Sequence changes in a 75-residue minibinder directed at an Intrasporangiaceae polyketide cyclase

The target is a polyketide cyclase from Intrasporangiaceae, and the sequence used may be a single domain of it. Enzymes of this name help close the rings of polyketide natural products. Every structure and outcome described here is computed; none comes from a binding measurement.

Target sequence: MISRLAFTDAWEMDHPADEVLRVLADVDSYMQWWPQVKEVERVDSEHGQLRVCSRIPVSLRMTITREAELPEIGLLRVRVQGDLRGWSQWHVAAVPGGCRVAYTQEVSIAHPFFKLVAAVPLIGVRVIRANHDAMMRGGQQGLGEYLAA

Starting binder sequence: MKIKIVVLNKNLFYIQVSPQKLIQAERDPDTGEYTLIMIIEPGSSYGEEAERELKSVGLSSDDLDEAREKWLAEQ

Predicted structure:
Amino acid sequence: MISRLAFTDAWEMDHPADEVLRVLADVDSYMQWWPQVKEVERVDSEHGQLRVCSRIPVSLRMTITREAELPEIGLLRVRVQGDLRGWSQWHVAAVPGGCRVAYTQEVSIAHPFFKLVAAVPLIGVRVIRANHDAMMRGGQQGLGEYLAA
Amino acid sequence: MKIKIVVLNKNLFYIQVSPQKLIQAERDPDTGEYTLIMIIEPGSSYGEEAERELKSVGLSSDDLDEAREKWLAEQ
Repeated sequence: MISRLAFTDAWEMDHPADEVLRVLADVDSYMQWWPQVKEVERVDSEHGQLRVCSRIPVSLRMTITREAELPEIGLLRVRVQGDLRGWSQWHVAAVPGGCRVAYTQEVSIAHPFFKLVAAVPLIGVRVIRANHDAMMRGGQQGLGEYLAA
Repeated sequence: MKIKIVVLNKNLFYIQVSPQKLIQAERDPDTGEYTLIMIIEPGSSYGEEAERELKSVGLSSDDLDEAREKWLAEQ
């Protein structure tokens, strides 16, 4: 039984770090640029609900709760509850020519179908990671196009 | 180049080593030992390895404990 998965992704953007951080902090905008983010609904100032769907045609539904917005160190962090349970965070740092964006996430899977997939020996975790990678590629491309508009 | 410790809660910290390098530190509430997680470069360390990594940037777990106690006193 898989209890926890960790993901780390890095993107390079040719835009200022503060601009990119502001877009990432605006979760309502995710539906405009992130193809795999299918629904976003604000519950209140601290909570939002998301539905995501990547290569696997089964949605994940989550409530995110703001845990940190620390622009002085380029950090945004949320608690994740629902079909995934844990945390996700962005770190944005200025570099020559733009910025570097790091996405880190540590979650356990609560969704029954995805738990079943993850339980398949040798293959299951690779499928879950490929599903995540597709979402991240979509996000990287979509954010880049959004910033250029 | 000043190293900055940011306390998020009693068991979660960020250490900004440079403008581009951020370390996440998690305190075990039962043992007080730290796990360090590198945000941009994948990897983690704990226990004695984490202590060595803290020392490499001029810190120790005592510095994190002190920052933690100061944060608690301000809550």

The site lies mostly on strands of the target. It mixes apolar residues (Ala68, Leu70, Leu75, Trp87, Ala93, Ala94) with polar and charged ones (Glu67, Arg77, Gln89, His91, Arg100, Thr104, Glu106), and loop residues Ile73 and Val95 add apolar surface at its edges. The starting binder covers it with three strands and a loop. On the first strand, binder Val6 lies against target Ile73 and binder Leu8 against target Ala68. On the second, binder Leu12 covers target Arg77, binder Gln16 meets Ile73, and binder Tyr14 touches Ile73 and Leu75 while hydrogen bonding to Arg77 and Gln89. On the third, binder Gln20 bonds to the backbone of target Ala94, Leu22 meets Ile73 and His91, and Gln24 rests on Trp87 and bonds to Gln89. Binder Glu26 sits near target Glu106, a pairing of like charges. In the loop, binder Ile39 and Ile40 lie against His91, Ile40 also reaches Arg100, and Pro42 touches Thr8. This binder is the first baseline.

The first design combines L12Q and Q16E, both on the second binder strand. Probably, the pair leaves the binder binding the target less tightly. In the baseline, Leu12 covers target Arg77 and Gln16 lies against target Ile73; neither replacement is placed with confidence. A plausible reason is that more polar or charged side chains suit these contacts poorly, though the two changes cannot be separated. The baseline stays as it was.

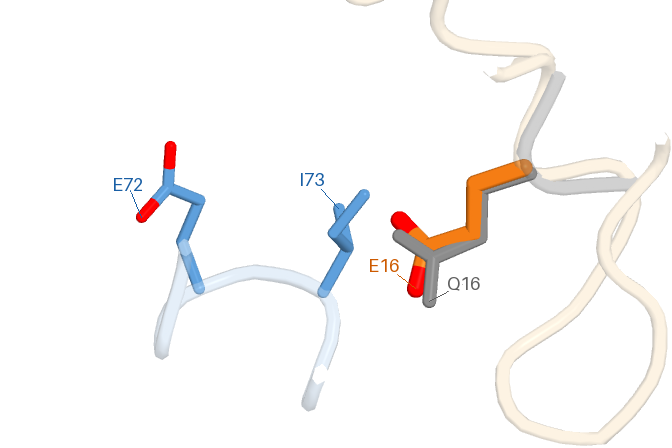
Close-up of Q16E, with the old side chain gray, the new one orange and target residues Glu72 and Ile73 blue. Only one of the repeated predictions is pictured each time, with dashes for its possible hydrogen bonds; the text counts only contacts that most of the models share.

The next design carries L8P, on the first binder strand. For the target, the change is predicted to be unfavorable. Leu8 lies against target Ala68, and Pro8 still does; binder Val6 and Tyr14 even pick up target Leu70. The contacts therefore do not explain the loss, and the baseline is kept.

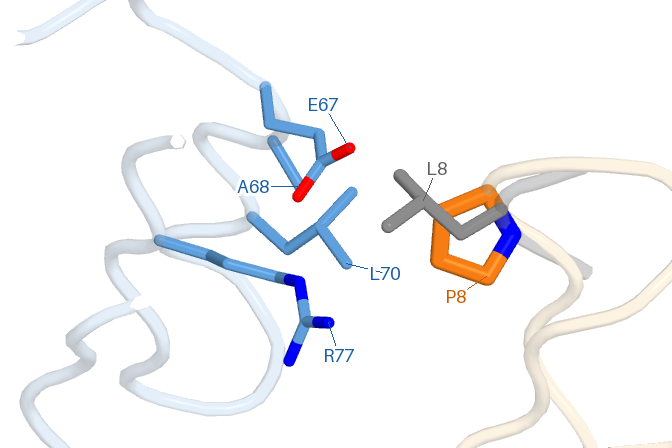
Close-up of L8P, with target residues Glu67, Ala68, Leu70 and Arg77 drawn.

The next design carries Q24D, on the third binder strand. Summed up in a word, the predicted effect is bad: much worse than the baseline, which is retained. Gln24 rests on target Trp87 and hydrogen bonds to target Gln89, whereas Asp24 has no reliable position. Aspartate is shorter and negatively charged, so it probably cannot replace both of glutamine's interactions.

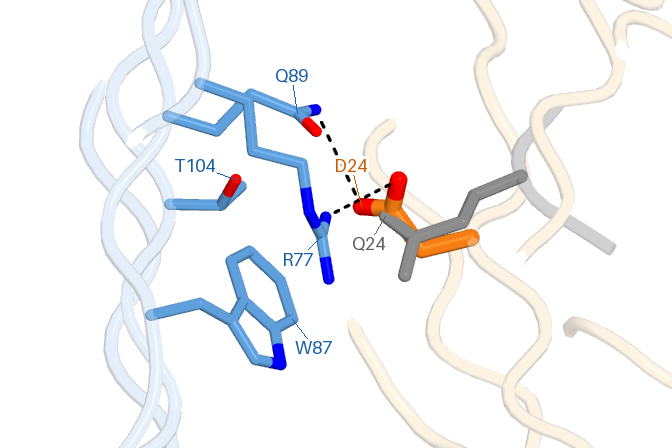
Close-up of Q24D, with target residues Arg77, Trp87, Gln89 and Thr104 drawn.

The next design returns to position 8 with L8Y. Were the binder to take on this change, the predicted result would be a large loss of binding. The contact of Leu8 with target Ala68 gives way to a tyrosine whose placement is uncertain. Tyrosine is bulkier than leucine and carries a polar hydroxyl, which may be hard to accommodate here. The baseline does not change.

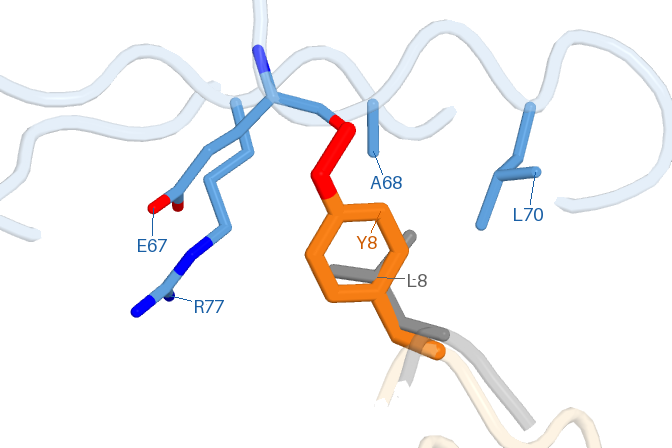
Close-up of L8Y, with target residues Glu67, Ala68, Leu70 and Arg77 drawn.

The next design carries E41Y, in the binder loop. With this change applied, binding to the target is presumably enhanced, and the design becomes the new baseline. Glu41 makes no lasting contact with the target; Tyr41 comes just within reach of target Arg100. An aromatic ring can sit favorably beside an arginine, which may help, but the contact is too slight to account for the gain with certainty.

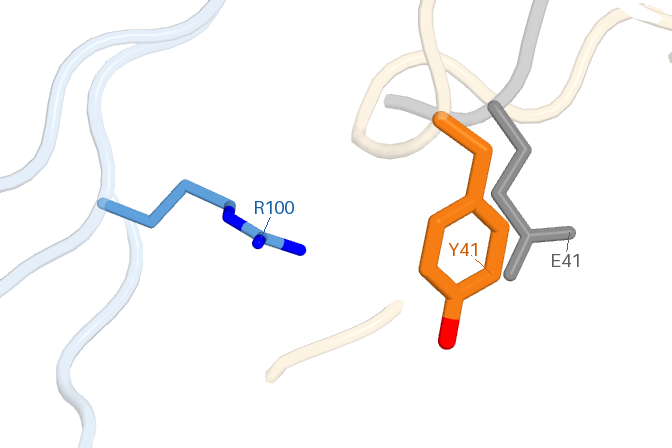
Close-up of E41Y, with target residue Arg100 drawn.

The next design adds G43H, two positions further along the loop. If this change is made, binding to the target is predicted to go down, so the baseline with Tyr41 stands. Gly43 grazes target Thr8, and His43 touches nothing consistently. Elsewhere, binder Ile37 gains target Trp87 while binder Val6 loses target Ile73. Glycine has no side chain, so the added bulk of histidine may disturb the loop.

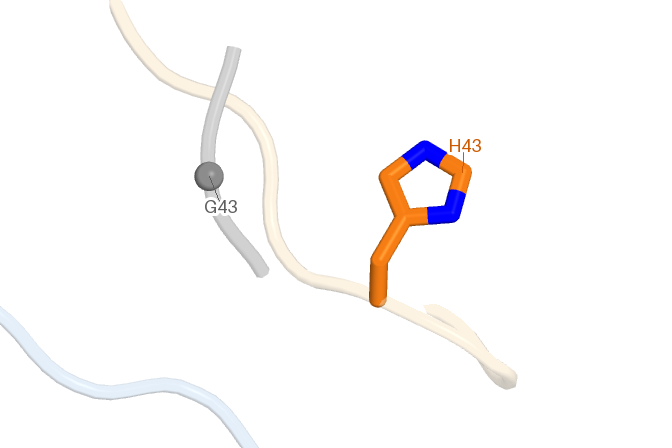
Close-up of G43H, with the old binder laid onto the new pose and no target residue close enough to be drawn.

The next design joins Q20L, on the third binder strand, with Y41Q in the loop. Probably, the pair leaves the binder binding the target less tightly, and the baseline is unchanged. Gln20 bonds through its side chain to the backbone of target Ala94 and lies against target Val95. Leu20 keeps Val95 but cannot form the hydrogen bond, while Gln41 loses the slight touch of Tyr41 on target Arg100. Either loss could contribute, and the design does not tell them apart.

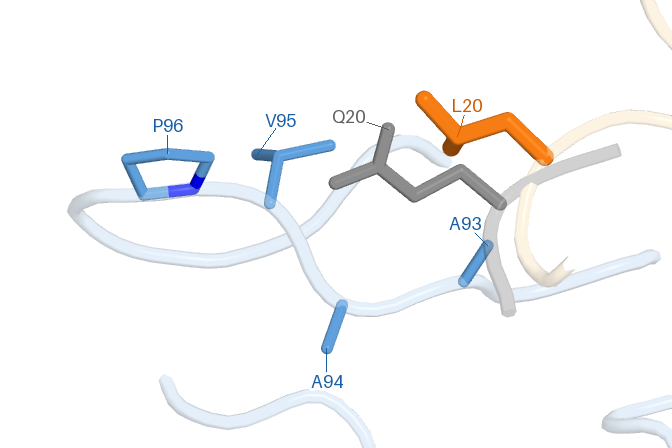
Close-up of Q20L, with target residues Ala93, Ala94, Val95 and Pro96 drawn.

The next design pairs I40G, in the loop, with E48D, on the first binder helix. For the target, the combination is predicted to be favorable, and it becomes the baseline. Ile40 lies against target His91 and Arg100; Gly40 only brushes His91 and Ala102. In exchange, binder Gln20 gains target Ala93, Ile37 gains Trp87, and the backbone of binder Pro42 hydrogen bonds to Arg100. Removing the bulk of isoleucine may let the surrounding segment settle closer. Residue 48 has no steady target contact before or after, but its share in the gain remains untested.

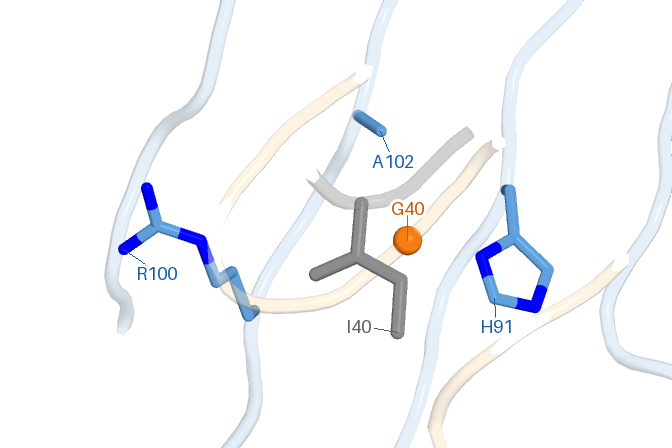
Close-up of I40G, with target residues His91, Arg100 and Ala102 drawn.

The next design carries Y14L, in the middle of the second binder strand. In a word, the prediction is worse, and by a wide margin, so the baseline holds. Tyr14 lies against target Ile73 and Leu75 and hydrogen bonds to Arg77 and Gln89; Leu14 keeps only Leu75. Binder Leu22 also loses Ile73, Ile39 loses His91, and the Pro42 backbone bond to Arg100 disappears. Leucine is apolar and cannot supply the tyrosine's hydrogen bonds, which probably explains part of the damage.

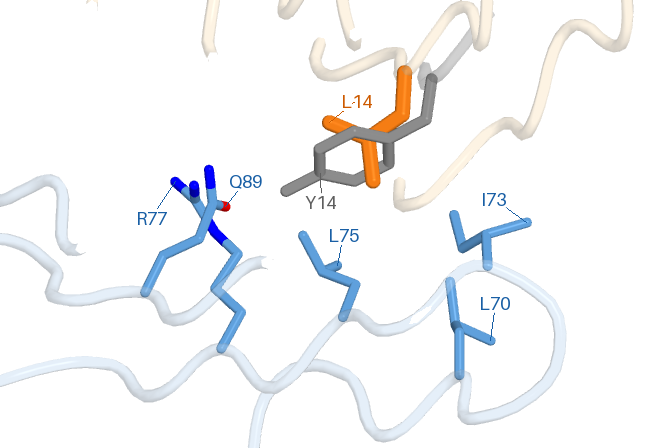
Close-up of Y14L, with target residues Leu70, Ile73, Leu75, Arg77 and Gln89 drawn.

The next design combines K21I, on the third binder strand, with R68F, on the second helix. Were the binder to take on both, the expected result would be a loss of binding, and the baseline is kept. None of the four side chains, old or new, has a steady target contact. The one recorded loss is the hydrogen bond from the Pro42 backbone to target Arg100, and how these changes would cause it is not evident.

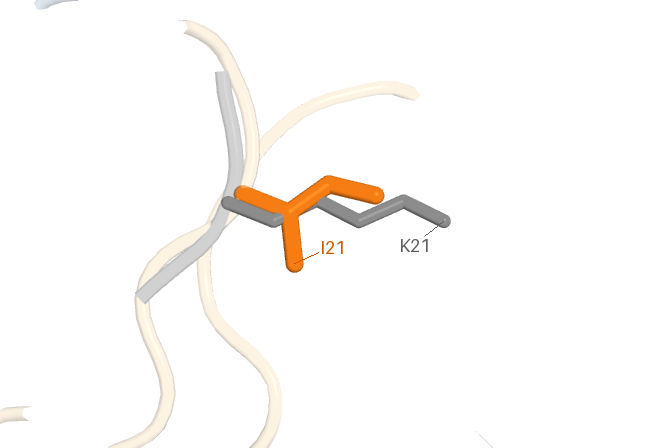
Close-up of K21I, with no target residue close enough to be drawn.

The next design joins Q24F, on the third binder strand, with Y41A in the loop. With both applied, binding to the target is presumably much reduced, and the baseline remains. Phe24 gives up Gln24's contact with target Trp87 and its hydrogen bond to Gln89, resting on Leu75 and Arg77 instead. Ala41 loses the contact of Tyr41 with Arg100. Binder Tyr14 loses Leu75 and its bond to Arg77, and Leu8 exchanges Ala68 for Leu70. New contacts, among them a salt bridge from binder Glu26 to Arg77, do not make up for this. Phenylalanine cannot hydrogen bond through its side chain, a likely part of the cost, though Y41A may share it.

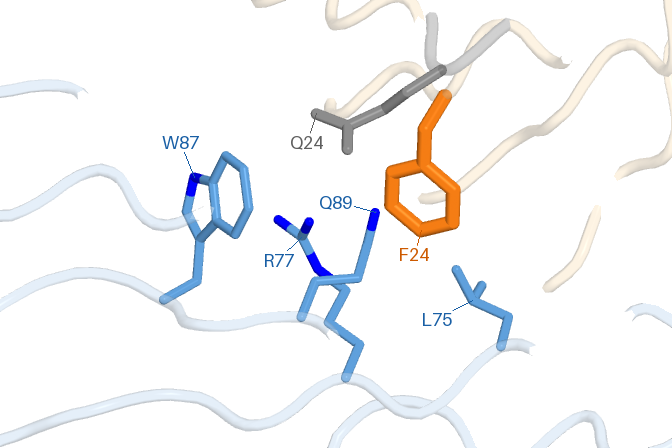
Close-up of Q24F, with target residues Leu75, Arg77, Trp87 and Gln89 drawn.

The next design pairs M38R, on the fourth binder strand, with E49D, on the first helix. If both are made, binding to the target is predicted to go up, and the design becomes the baseline. Neither position has a steady target contact before or after. The visible difference is a new hydrogen bond from binder Tyr46 to target Glu106, which may contribute, but the contacts do not show which change matters.

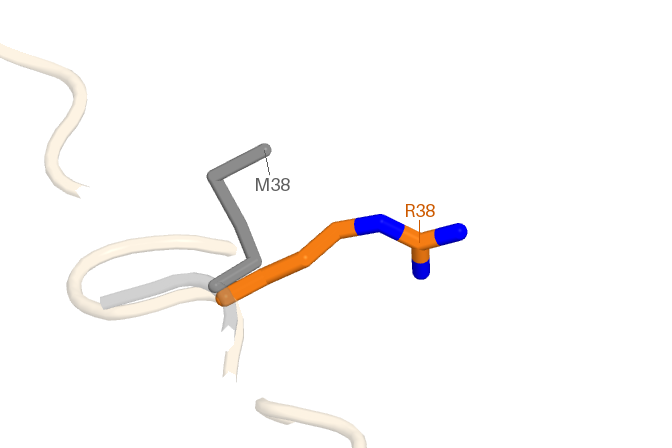
Close-up of M38R, with no target residue close enough to be drawn.

The next design returns to position 20 with Q20N. Probably, the change leaves the binder binding the target less tightly, and the baseline stays. Gln20 lies against target Ala93 and bonds to the backbone of Ala94. Asn20 only skims His91, Ala93, Ala94 and Val95, without the hydrogen bond. Asparagine keeps the same polar group on a shorter side chain, so reach is the likely problem.

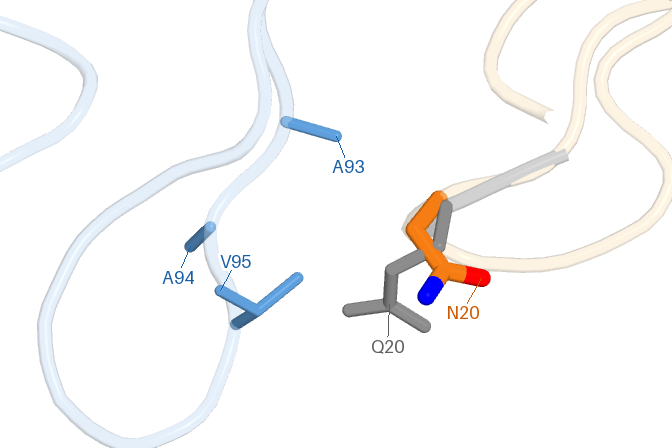
Close-up of Q20N, with target residues Ala93, Ala94 and Val95 drawn.

The next design combines L22F, on the third binder strand, with I39L in the loop. For the target, the pair is predicted to be strongly unfavorable, and the baseline is retained. Phe22 keeps Leu22's contacts with target Ile73 and His91. Leu39, however, makes only marginal contact with Gln89, His91 and Thr104, where Ile39 lies firmly against His91. Binder Leu8 also loses Ala68, Tyr14 its bond to Arg77, and Gln16 its contact with Ile73. The larger phenylalanine may push neighbors out of place, but the two changes cannot be judged separately.

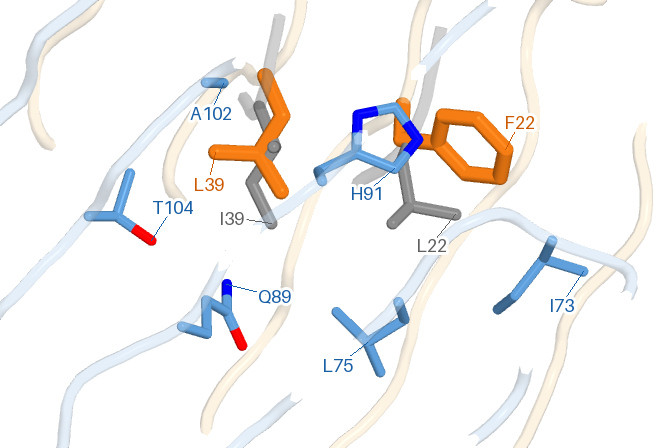
Close-up of L22F and I39L, with target residues Ile73, Leu75, Gln89, His91, Ala102 and Thr104 drawn.

The next design carries I39H and G40M, adjacent in the loop. In a word, the predicted outcome is worse, again by a wide margin, and the baseline is unchanged. His39 loses target His91, and Met40 loses Gly40's light touches on Arg100 and Ala102. Binder Gln24 and Ile37 both lose Trp87, and Tyr46 loses Ala6, while Tyr14 gains Gln89. Replacing apolar isoleucine with polar histidine and adding bulk at the glycine may both hurt, in proportions that stay unknown.

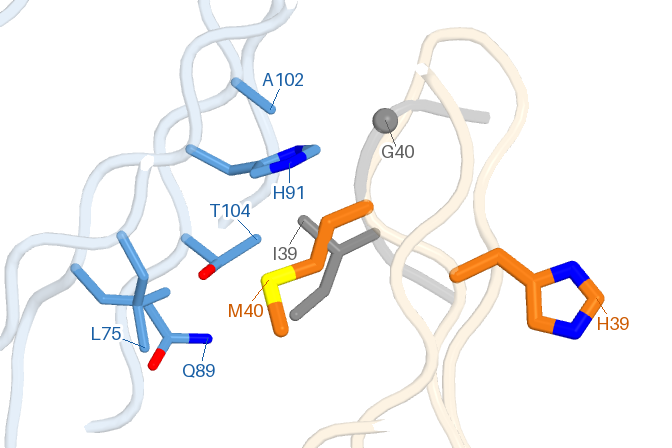
Close-up of I39H and G40M, with target residues Leu75, Gln89, His91, Ala102 and Thr104 drawn.

The next design carries S45L, in the loop before the first helix. Were the binder to take on this change, the predicted result would be an improvement in binding, and the design becomes the baseline. Neither Ser45 nor Leu45 has a steady target contact. Binder Ser44 loses Thr8, and Tyr46 loses both Ala6 and its hydrogen bond to Glu106, so the contacts do not explain the gain.

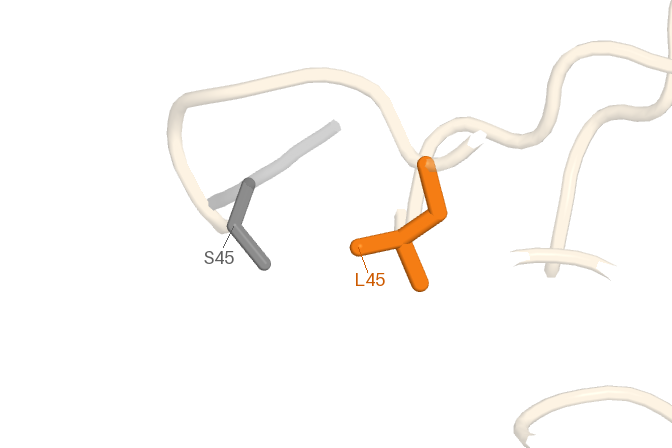
Close-up of S45L, with the old binder laid onto the new pose and no target residue close enough to be drawn.

This last baseline is the best design overall, predicted to bind far better than the starting binder. It carries M38R, I40G, E41Y, S45L, E48D and E49D.

Best binder sequence: MKIKIVVLNKNLFYIQVSPQKLIQAERDPDTGEYTLIRIGYPGSLYGDDAERELKSVGLSSDDLDEAREKWLAEQ

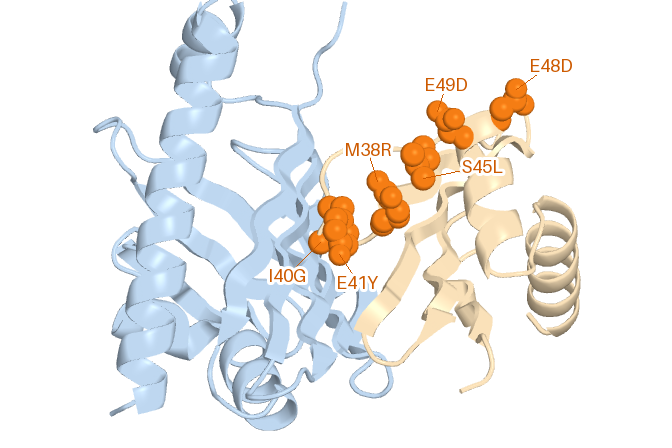
The whole final complex, with the target pale blue, the binder pale orange and the side chains that differ from the start shown as orange spheres.

Taken together, the predictions favor a binder that keeps its strand contacts and adjusts the loop beside them. Position 14 needs a tyrosine, which combines apolar contact with Ile73 and Leu75 and hydrogen bonds to Arg77 and Gln89. Position 24 favors glutamine, which pairs with Gln89 while resting on Trp87; aspartate fails there, and phenylalanine fails alongside a second change. Position 20 also favors glutamine, long enough to reach the Ala94 backbone. Position 8 favors leucine against Ala68 over proline or tyrosine. Apolar side chains at 12, 22 and 39 belong to the best interface, but the alternatives there were tried only in pairs, so their individual value is less certain. In the loop, the predictions favor tyrosine at 41 and, less surely, glycine at 40, whose backbone hydrogen bonds to Arg100 in the best design; histidine at 43 is best avoided. The gains that came with changes at 38, 45, 48 and 49 have no clear basis in direct contacts and are weaker guides. Binder Glu26 remains close to target Glu106, an unfavorable pairing of charges that no design here changes.